Side-chain swaps in an antibody Fv directed at pyrimidine/purine nucleoside phosphorylase

Target sequence: MSQFENVTIIKKANVYYDGKVTSRSILFQDGSKKTLGILMPGQYDFGTDEKEIMEILDGELLVKLPGQEVWSEIKGGQSFEVPAKSRFQMDVKKISDYCCSYIQNS

Starting antibody: VH: QVQLKQSGPGLVAPSQSLSITCTVSGFSLTDDLVSWVRQPPGKGLEWLGVIFVSGDTYYNSALKSRLTISKDNSKSQVFLKMNSLQSEDTARYYCASDSSSTFAMDYWGQGTSVTVSA VL: DVLMTQSPLSLPVSLGDQASISCRSSQSLLSHDGSYRLEWYLQKPGQSPKLLIYKGSKRNSGVPNRFSGSGSGTDFTLKISRVEAEDLGVYYCFQDRVSPPTFGGGTKLEIK

The two are predicted to dock like this:
Amino acid sequence: MSQFENVTIIKKANVYYDGKVTSRSILFQDGSKKTLGILMPGQYDFGTDEKEIMEILDGELLVKLPGQEVWSEIKGGQSFEVPAKSRFQMDVKKISDYCCSYIQNS
Amino acid sequence: QVQLKQSGPGLVAPSQSLSITCTVSGFSLTDDLVSWVRQPPGKGLEWLGVIFVSGDTYYNSALKSRLTISKDNSKSQVFLKMNSLQSEDTARYYCASDSSSTFAMDYWGQGTSVTVSA
Amino acid sequence: DVLMTQSPLSLPVSLGDQASISCRSSQSLLSHDGSYRLEWYLQKPGQSPKLLIYKGSKRNSGVPNRFSGSGSGTDFTLKISRVEAEDLGVYYCFQDRVSPPTFGGGTKLEIK
């Protein structure tokens, strides 16, 4: 089981889509940020400022990535990458547990 | 140093098409998106659409059947085409870009005044 | 589409006064990264719009600190601590959380 050590956790949760999507921000000592959260079944659309790595720890969803016309299936233990300054859509089939990493461009 | 320079016709007959070119400098269309906004005389701003780095486009819901946004990365040009113009499409048309990691429209073109008259 | 409602429609002030402009969205503007996808623009007479505030509260480069943005969820406020003549014009809020992005109707800041 993976874990984070020596991090700052922002206590107040981020809540979206009437509670169907949640996250909490995790701040690392090197200045990087991740969010941990839950996706309930449903359809969601998000924009990105930074490049994101979406790790699905458990669950099942379809994702439509920028520049692609088809949806990709993602299950627990898999991840996907979303470019900076783009939008992506998810169709969540099962409650999904996720970690999102925010990657600054060099 | 980021600049957006617009060109295109100022007078368009009803039912005809509008084409405006936005030429960008100071950044690459492979790195940033470009949005289009219009403003009818004496009225507020209306968002028209966006073209992302990937080439994906998103449009104003009411106008999407008449709008096409495209780009040529090698020429640093973004194109707005709108079909079937009517008098209510008379407006100043702007292109804008975001040079930061936000979707905020940080840099704006000078605008193209478009009049649709019978 | 997300409706953005601004108030007041017109705000007459004296120079040096504080000004406060409200923007309310029909949906929450909170994004998965914890940011609020709300911007404020000023359009001075005869000019292209100018970005003042992004992510609800962050000042764009070159914007004086007398401008401040605040708010969360669906309710946002732009404040000007001491209005100067160069601040006159129309202020627009703008959301890019829900596609398609939408502008508010505008608030005209004018001298009494």

In the starting model, the heavy chain covered target residues Lys85 to Gln89 and the loop at Pro66, while the light chain met Tyr16, Phe46, Asp49, Glu52 and Tyr102. All structures and binding effects here were inferred by computation, not observed. Numbering runs sequentially along each chain, and residues not marked heavy or light belong to the target. Each mutant was compared with the parent, the best design up to that point.

The first mutant changed heavy serine 99 to threonine and serine 101 to isoleucine, and light leucine 30 to isoleucine and glycine 34 to leucine. The serines had grazed Lys85 and Asp49, respectively, and both light residues lay by Asn14 and Tyr16. Predicted affinity fell sharply. No reliable pose emerged, leaving the cause open.

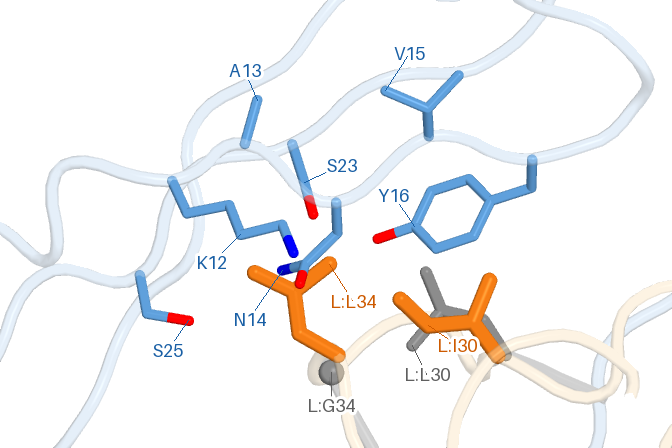
Light glycine 34 to leucine and leucine 30 to isoleucine on the parent's pose near Asn14 and Tyr16, with old side chains gray, new ones orange and target residues blue. Only one of the repeated predictions is pictured each time, with dashes for its possible hydrogen bonds; the text goes by what most predictions agree on, which may be fewer bonds.

Next came heavy phenylalanine 52 to tyrosine, valine 53 to proline and phenylalanine 103 to tyrosine, with light lysine 58 to asparagine. Only the phenylalanines had steady contacts, the first along Lys85 to Arg87 and the second on Arg87. Predicted binding was stronger, and all four swaps were kept. Heavy Tyr52 held the same strip, heavy Tyr103 lay against Asp49 and Lys85, and heavy Asp98 now packed on Lys85. Fuller enclosure of that lysine may have helped.

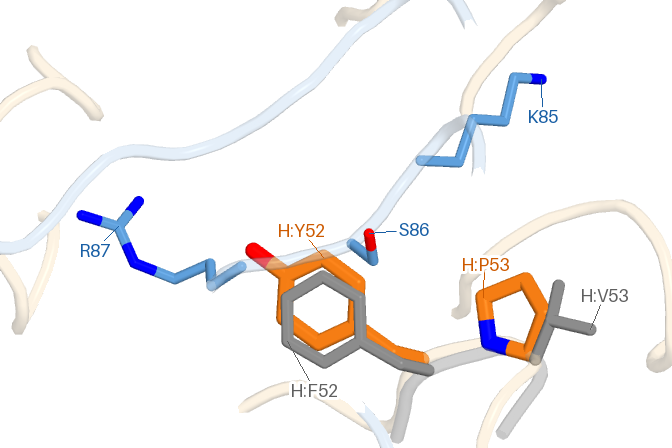
Heavy phenylalanine 52 to tyrosine and valine 53 to proline, beside Lys85, Ser86 and Arg87.

Heavy aspartate 31 to histidine, tyrosine 52 to glutamate and serine 100 to tyrosine were combined with light aspartate 33 to asparagine. All three heavy residues had bordered Lys85, while the light aspartate touched Lys33 and Tyr102. The mutant was predicted to bind far more weakly. It had no dependable pose, though losing the ring at heavy 52 was a plausible cause.

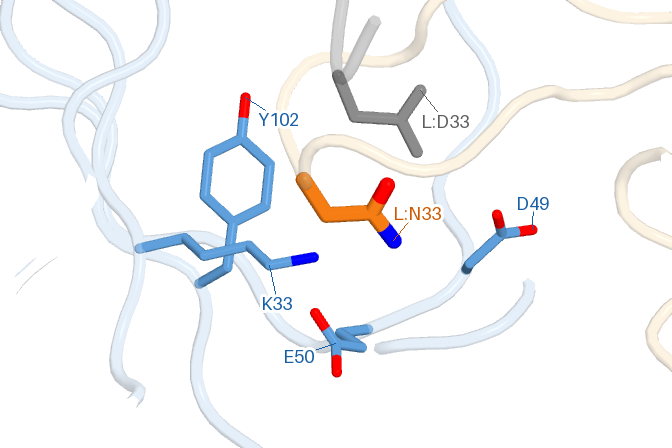
Light aspartate 33 to asparagine, near Lys33, Asp49 and Tyr102.

Another mutant took heavy tyrosine 52 to alanine, proline 53 to leucine and tyrosine 103 to methionine, all neighbors of Lys85, and light leucine 30, on Asn14 and Tyr16, to serine. Predicted affinity dropped steeply. The new residues made glancing contacts at most, and heavy Asp98 lost its salt bridge to Lys85, suggesting that the rings had supported this patch.

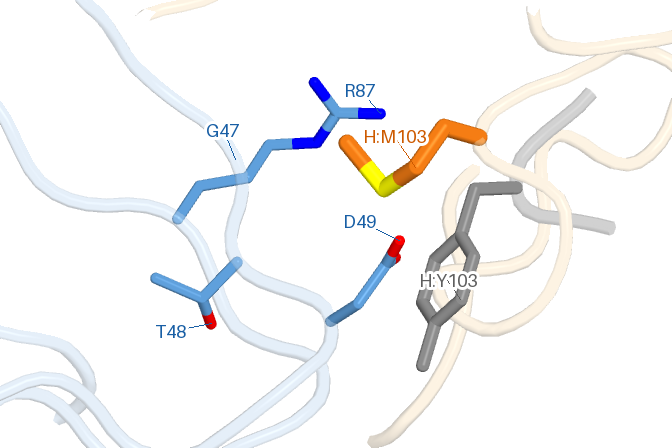
Heavy tyrosine 103 to methionine near Asp49 and Arg87, with the parent laid onto the mutant's pose.

Heavy aspartate 56, which packed on Pro66 and hydrogen-bonded to the Gly67 backbone, became arginine, and light leucine 30, on Asn14 and Tyr16, became isoleucine. Predicted binding was much weaker. The isoleucine kept both contacts, but the arginine only brushed Gln89. The loop probably suited a short hydrogen-bond acceptor better than a long cation.

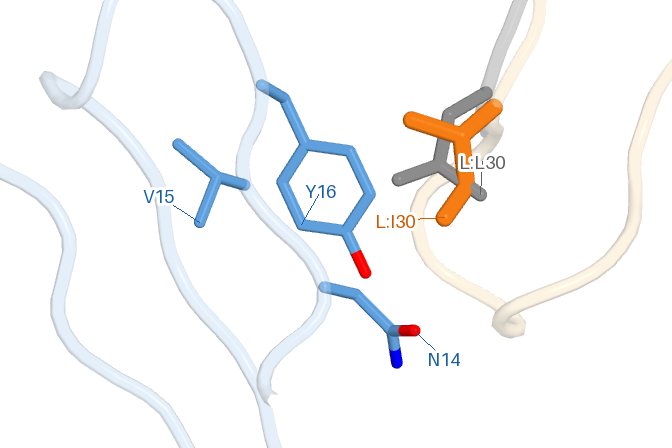
Light leucine 30 to isoleucine, beside Asn14, Val15 and Tyr16.

Heavy tyrosine 52 to serine and proline 53 to histidine, on the Lys85 side, accompanied light serine 31 to lysine and glycine 34 to threonine, which had skimmed Tyr16 and Asn14, respectively. Predicted affinity fell a long way, and the pose was uncertain. Ring loss or crowding of the light loop could have been responsible.

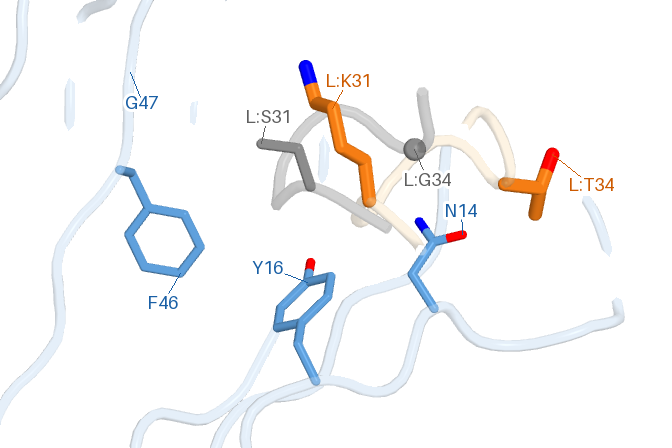
Light serine 31 to lysine and glycine 34 to threonine on the parent's pose, near Asn14, Tyr16 and Phe46.

Heavy aspartate 32 to tyrosine replaced a salt-bridge partner of Lys85, and light histidine 32 to tryptophan replaced a ring touching Phe46 and Glu52. This mutant was predicted to bind more weakly. The tryptophan kept a hydrogen bond to Glu52 and reached Met54, Tyr98 and Cys100, but the tyrosine merely packed on Lys85. Extra surface apparently did not repay the lost charge pair.

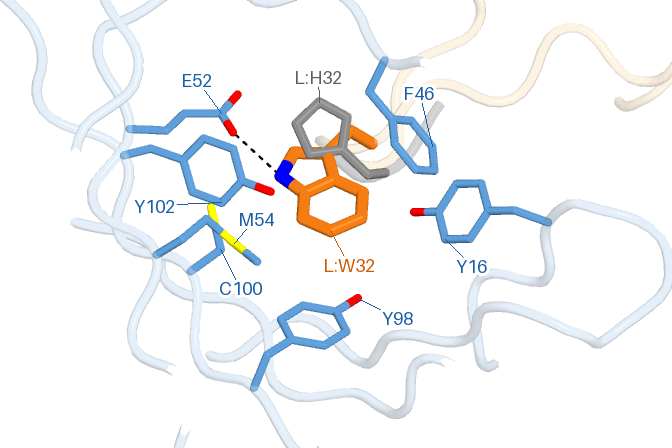
Light histidine 32 to tryptophan, among Phe46, Glu52, Met54, Tyr98 and Cys100.

Heavy tyrosine 58, which lay on Arg87 and hydrogen-bonded to Gln89, became phenylalanine, while light glycine 34, just touching Asn14, became aspartate. Predicted affinity fell. The aspartate bonded to Asn14 and Ser25, but the Gln89 bond disappeared, as did those from light Arg97 to Asp45 and Arg87. The new bonds may have pulled the light chain out of position.

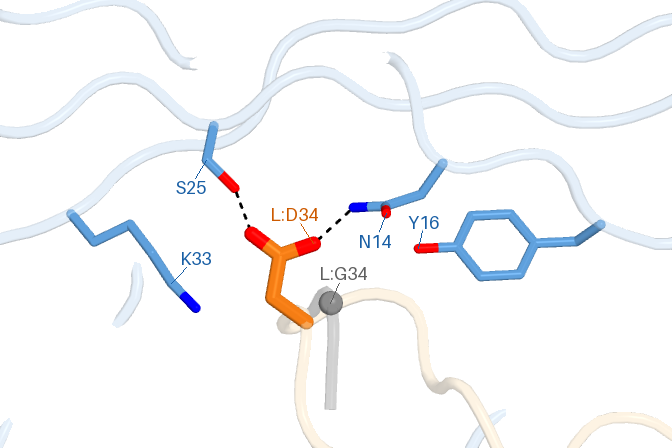
Light glycine 34 to aspartate, near Asn14 and Ser25.

The following swaps were heavy aspartate 56 to asparagine and aspartate 98 to tyrosine, and light arginine 37 to lysine and arginine 97 to tyrosine. The old residues had bonded to Gly67, Lys85, Asp49 and Asp45, in that order. Predicted binding was far weaker, with no trustworthy pose. Disturbing several polar anchors together was probably too costly.

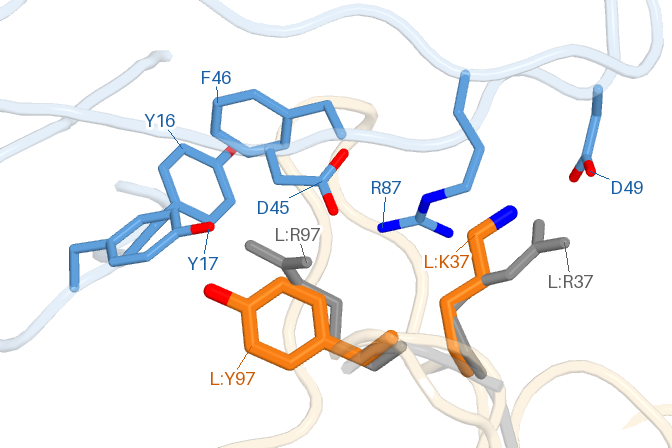
Light arginine 97 to tyrosine and arginine 37 to lysine, near Asp45, Phe46, Asp49 and Arg87.

Heavy tyrosine 58 to serine altered the partner of Arg87 and Gln89, and light serine 31 to asparagine altered a faint contact with Tyr16 and Phe46. Predicted affinity declined. The asparagine gained hydrogen bonds with Tyr16 and Gly47, but the serine made no lasting contact. Uncovering Arg87 likely outweighed the gains.

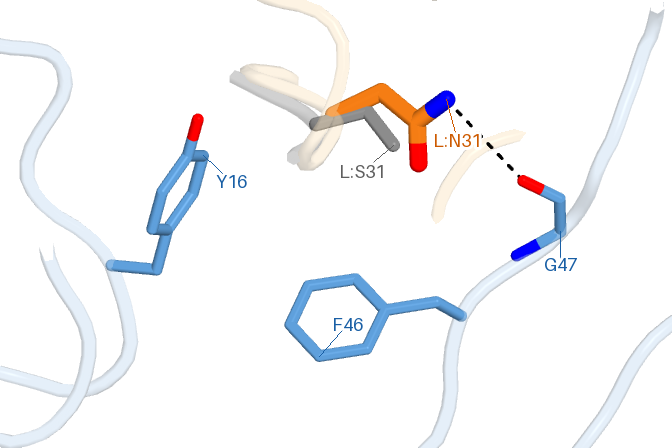
Light serine 31 to asparagine, beside Tyr16, Phe46 and Gly47.

Heavy serine 100, at the edge of Lys85, became aspartate, and light serine 99, grazing Asp45 and Arg87, became glutamine. The mutant was predicted to bind more tightly and became the parent. The aspartate added a salt bridge to Lys85, and the longer glutamine packed on Arg87. Either could explain the gain.

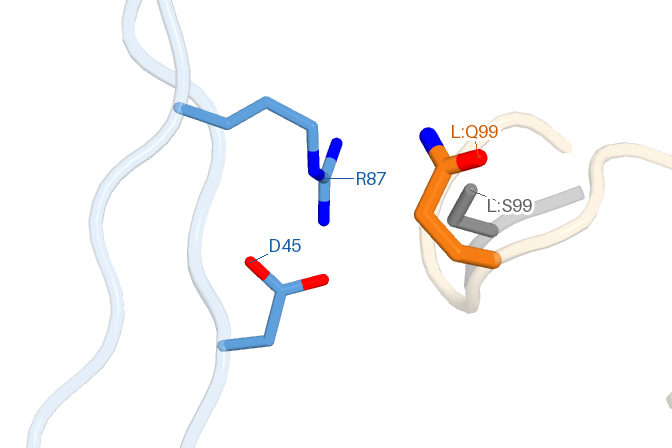
Light serine 99 to glutamine, near Asp45 and Arg87.

Heavy proline 53 to methionine and serine 54 to lysine changed residues resting on Lys85 and Pro66, respectively. Predicted binding was weaker. Both contacts persisted, so they offered no explanation, although proline may have usefully stiffened the loop.

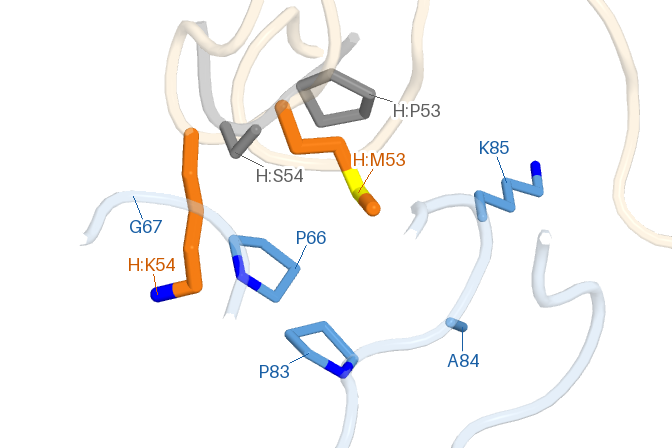
Heavy serine 54 to lysine and proline 53 to methionine, near Pro66 and Lys85.

Heavy leucine 33, without a steady partner, became valine. Light aspartate 33, which touched Lys33 and Tyr102 and sat near Asp49, became glycine. Predicted affinity rose, and both swaps were carried forward. The valine packed on Lys85, and the glycine backbone bonded to Tyr16, Lys33 and Tyr102. Glycine's flexibility and relief of repulsion from Asp49 may both have contributed.

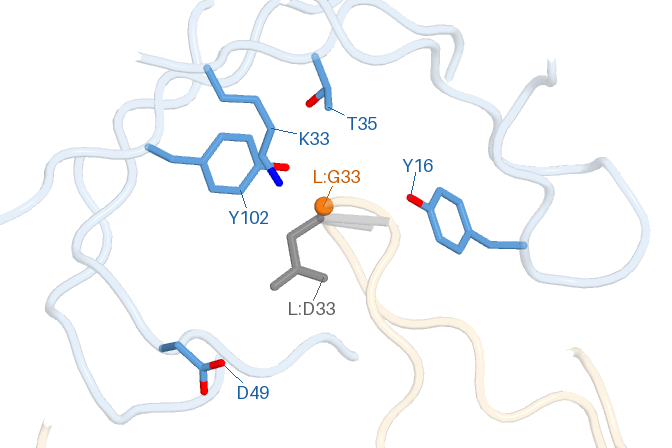
Light aspartate 33 to glycine, among Tyr16, Lys33, Asp49 and Tyr102.

Heavy proline 53 to tyrosine, serine 54 to threonine and serine 99 to asparagine were joined by light leucine 30 to phenylalanine. The heavy residues had bordered Lys85 or Pro66, and the leucine lay on Asn14 and Tyr16. Predicted affinity fell. The tyrosine reached Ala84 and the phenylalanine kept the leucine's contacts, but heavy Val33 and heavy Asp98 left Lys85, probably the costlier change.

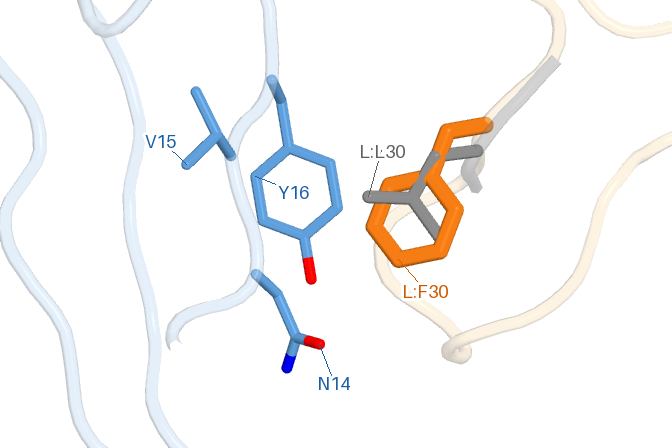
Light leucine 30 to phenylalanine, beside Asn14, Val15 and Tyr16.

Heavy aspartate 100 to leucine and light arginine 37 to serine replaced salt-bridge partners of Lys85 and Asp49. With them came heavy tyrosine 103 to phenylalanine, against the same two residues, and light serine 31 to valine, by Tyr16. Predicted binding was much weaker. The phenylalanine still packed and the valine backbone bonded to Tyr16, which pointed to the two lost bridges as the likely cause.

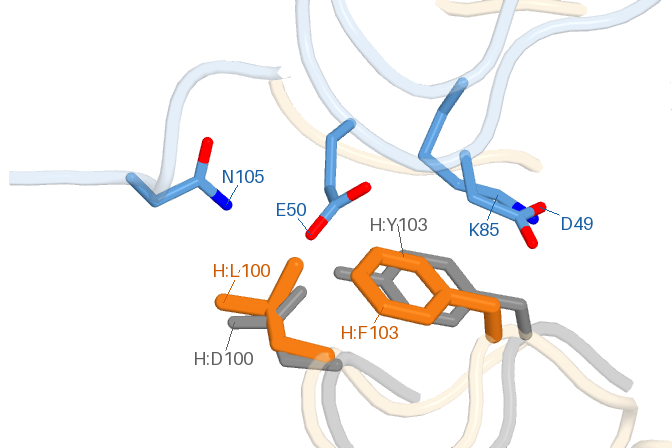
Heavy tyrosine 103 to phenylalanine and aspartate 100 to leucine, near Asp49, Glu50, Lys85 and Asn105.

Light leucine 30, on Asn14 and Tyr16, became threonine, and light serine 31, skimming Tyr16, became glycine. This mutant was predicted to bind more tightly and replaced the parent. The threonine packed only on Tyr16, and heavy Tyr58 lost its bond to Gln89. The contacts did not account for the gain, but a slimmer loop may have settled more easily.

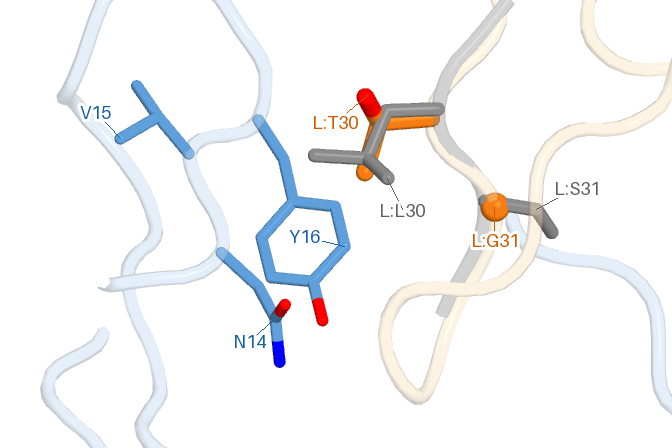
Light leucine 30 to threonine and serine 31 to glycine, beside Asn14 and Tyr16.

Heavy tyrosine 58 to phenylalanine and aspartate 98 to asparagine changed partners of Arg87 and Lys85. They came with light glycine 34 to serine, near Asn14, and light arginine 97 to tyrosine, at Asp45, Phe46 and Arg87. Predicted affinity fell sharply. The phenylalanine stayed on Arg87, but the asparagine lost Lys85 and the new tyrosine shifted to Tyr16, apparently forfeiting two anchors.

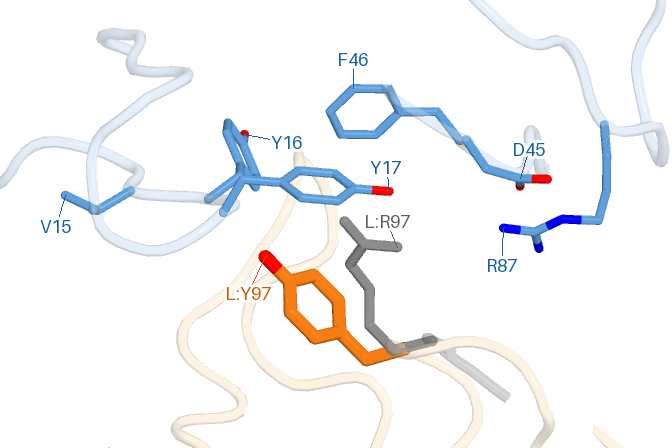
Light arginine 97 to tyrosine, near Tyr16, Asp45, Phe46 and Arg87.

Heavy tyrosine 52, spanning Lys85 to Arg87, became glutamate, and light glycine 31, beside Tyr16, became leucine. Predicted binding was far weaker. The leucine backbone bonded to Tyr16, but the glutamate touched only Ser86 and paired with neither basic neighbor. That strip seemed to need a ring more than a charge.

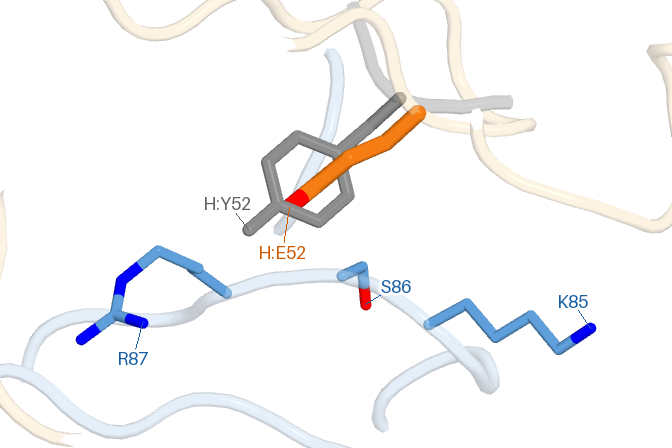
Heavy tyrosine 52 to glutamate, beside Lys85, Ser86 and Arg87.

The best design was therefore the parent that introduced light Thr30 and light Gly31. It had a confidently modelled interface and was predicted to bind far more tightly than the starting antibody.

Final antibody: VH: QVQLKQSGPGLVAPSQSLSITCTVSGFSLTDDVVSWVRQPPGKGLEWLGVIYPSGDTYYNSALKSRLTISKDNSKSQVFLKMNSLQSEDTARYYCASDSDSTYAMDYWGQGTSVTVSA VL: DVLMTQSPLSLPVSLGDQASISCRSSQSLTGHGGSYRLEWYLQKPGQSPKLLIYKGSNRNSGVPNRFSGSGSGTDFTLKISRVEAEDLGVYYCFQDRVQPPTFGGGTKLEIK

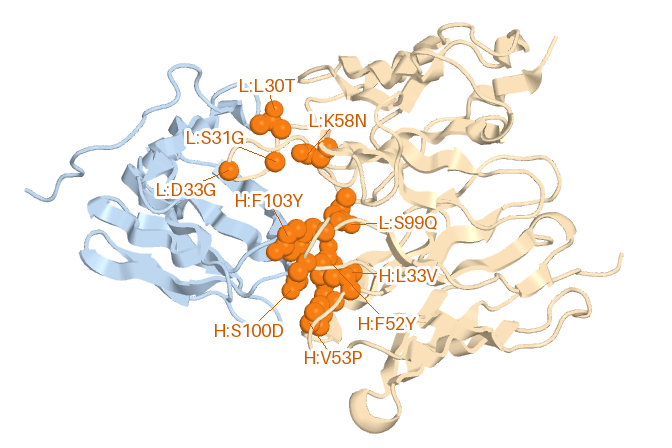
The final complex, with the target pale blue, the antibody pale orange and side chains differing from the start as orange spheres.

No swap was tested alone, so individual roles remained inferences. The predictions favored surrounding Lys85 with aspartates at heavy 32, 98 and 100, supported by valine at heavy 33 and proline at heavy 53. They favored tyrosines at heavy 52, 58 and 103, whose flat rings could lie along the hydrocarbon stems of Lys85 and Arg87, and aspartate at heavy 56 for the Gly67 backbone. On the light chain, they favored Arg37 and Lys55 opposite Asp49, Arg97 at Asp45 and Phe46, Gln99 on Arg87, and His32 at Glu52, within a compact loop with threonine at 30 and glycines at 31, 33 and 34. They argued against removing the rings, giving up salt bridges, or adding bulk to that loop merely to gain contacts.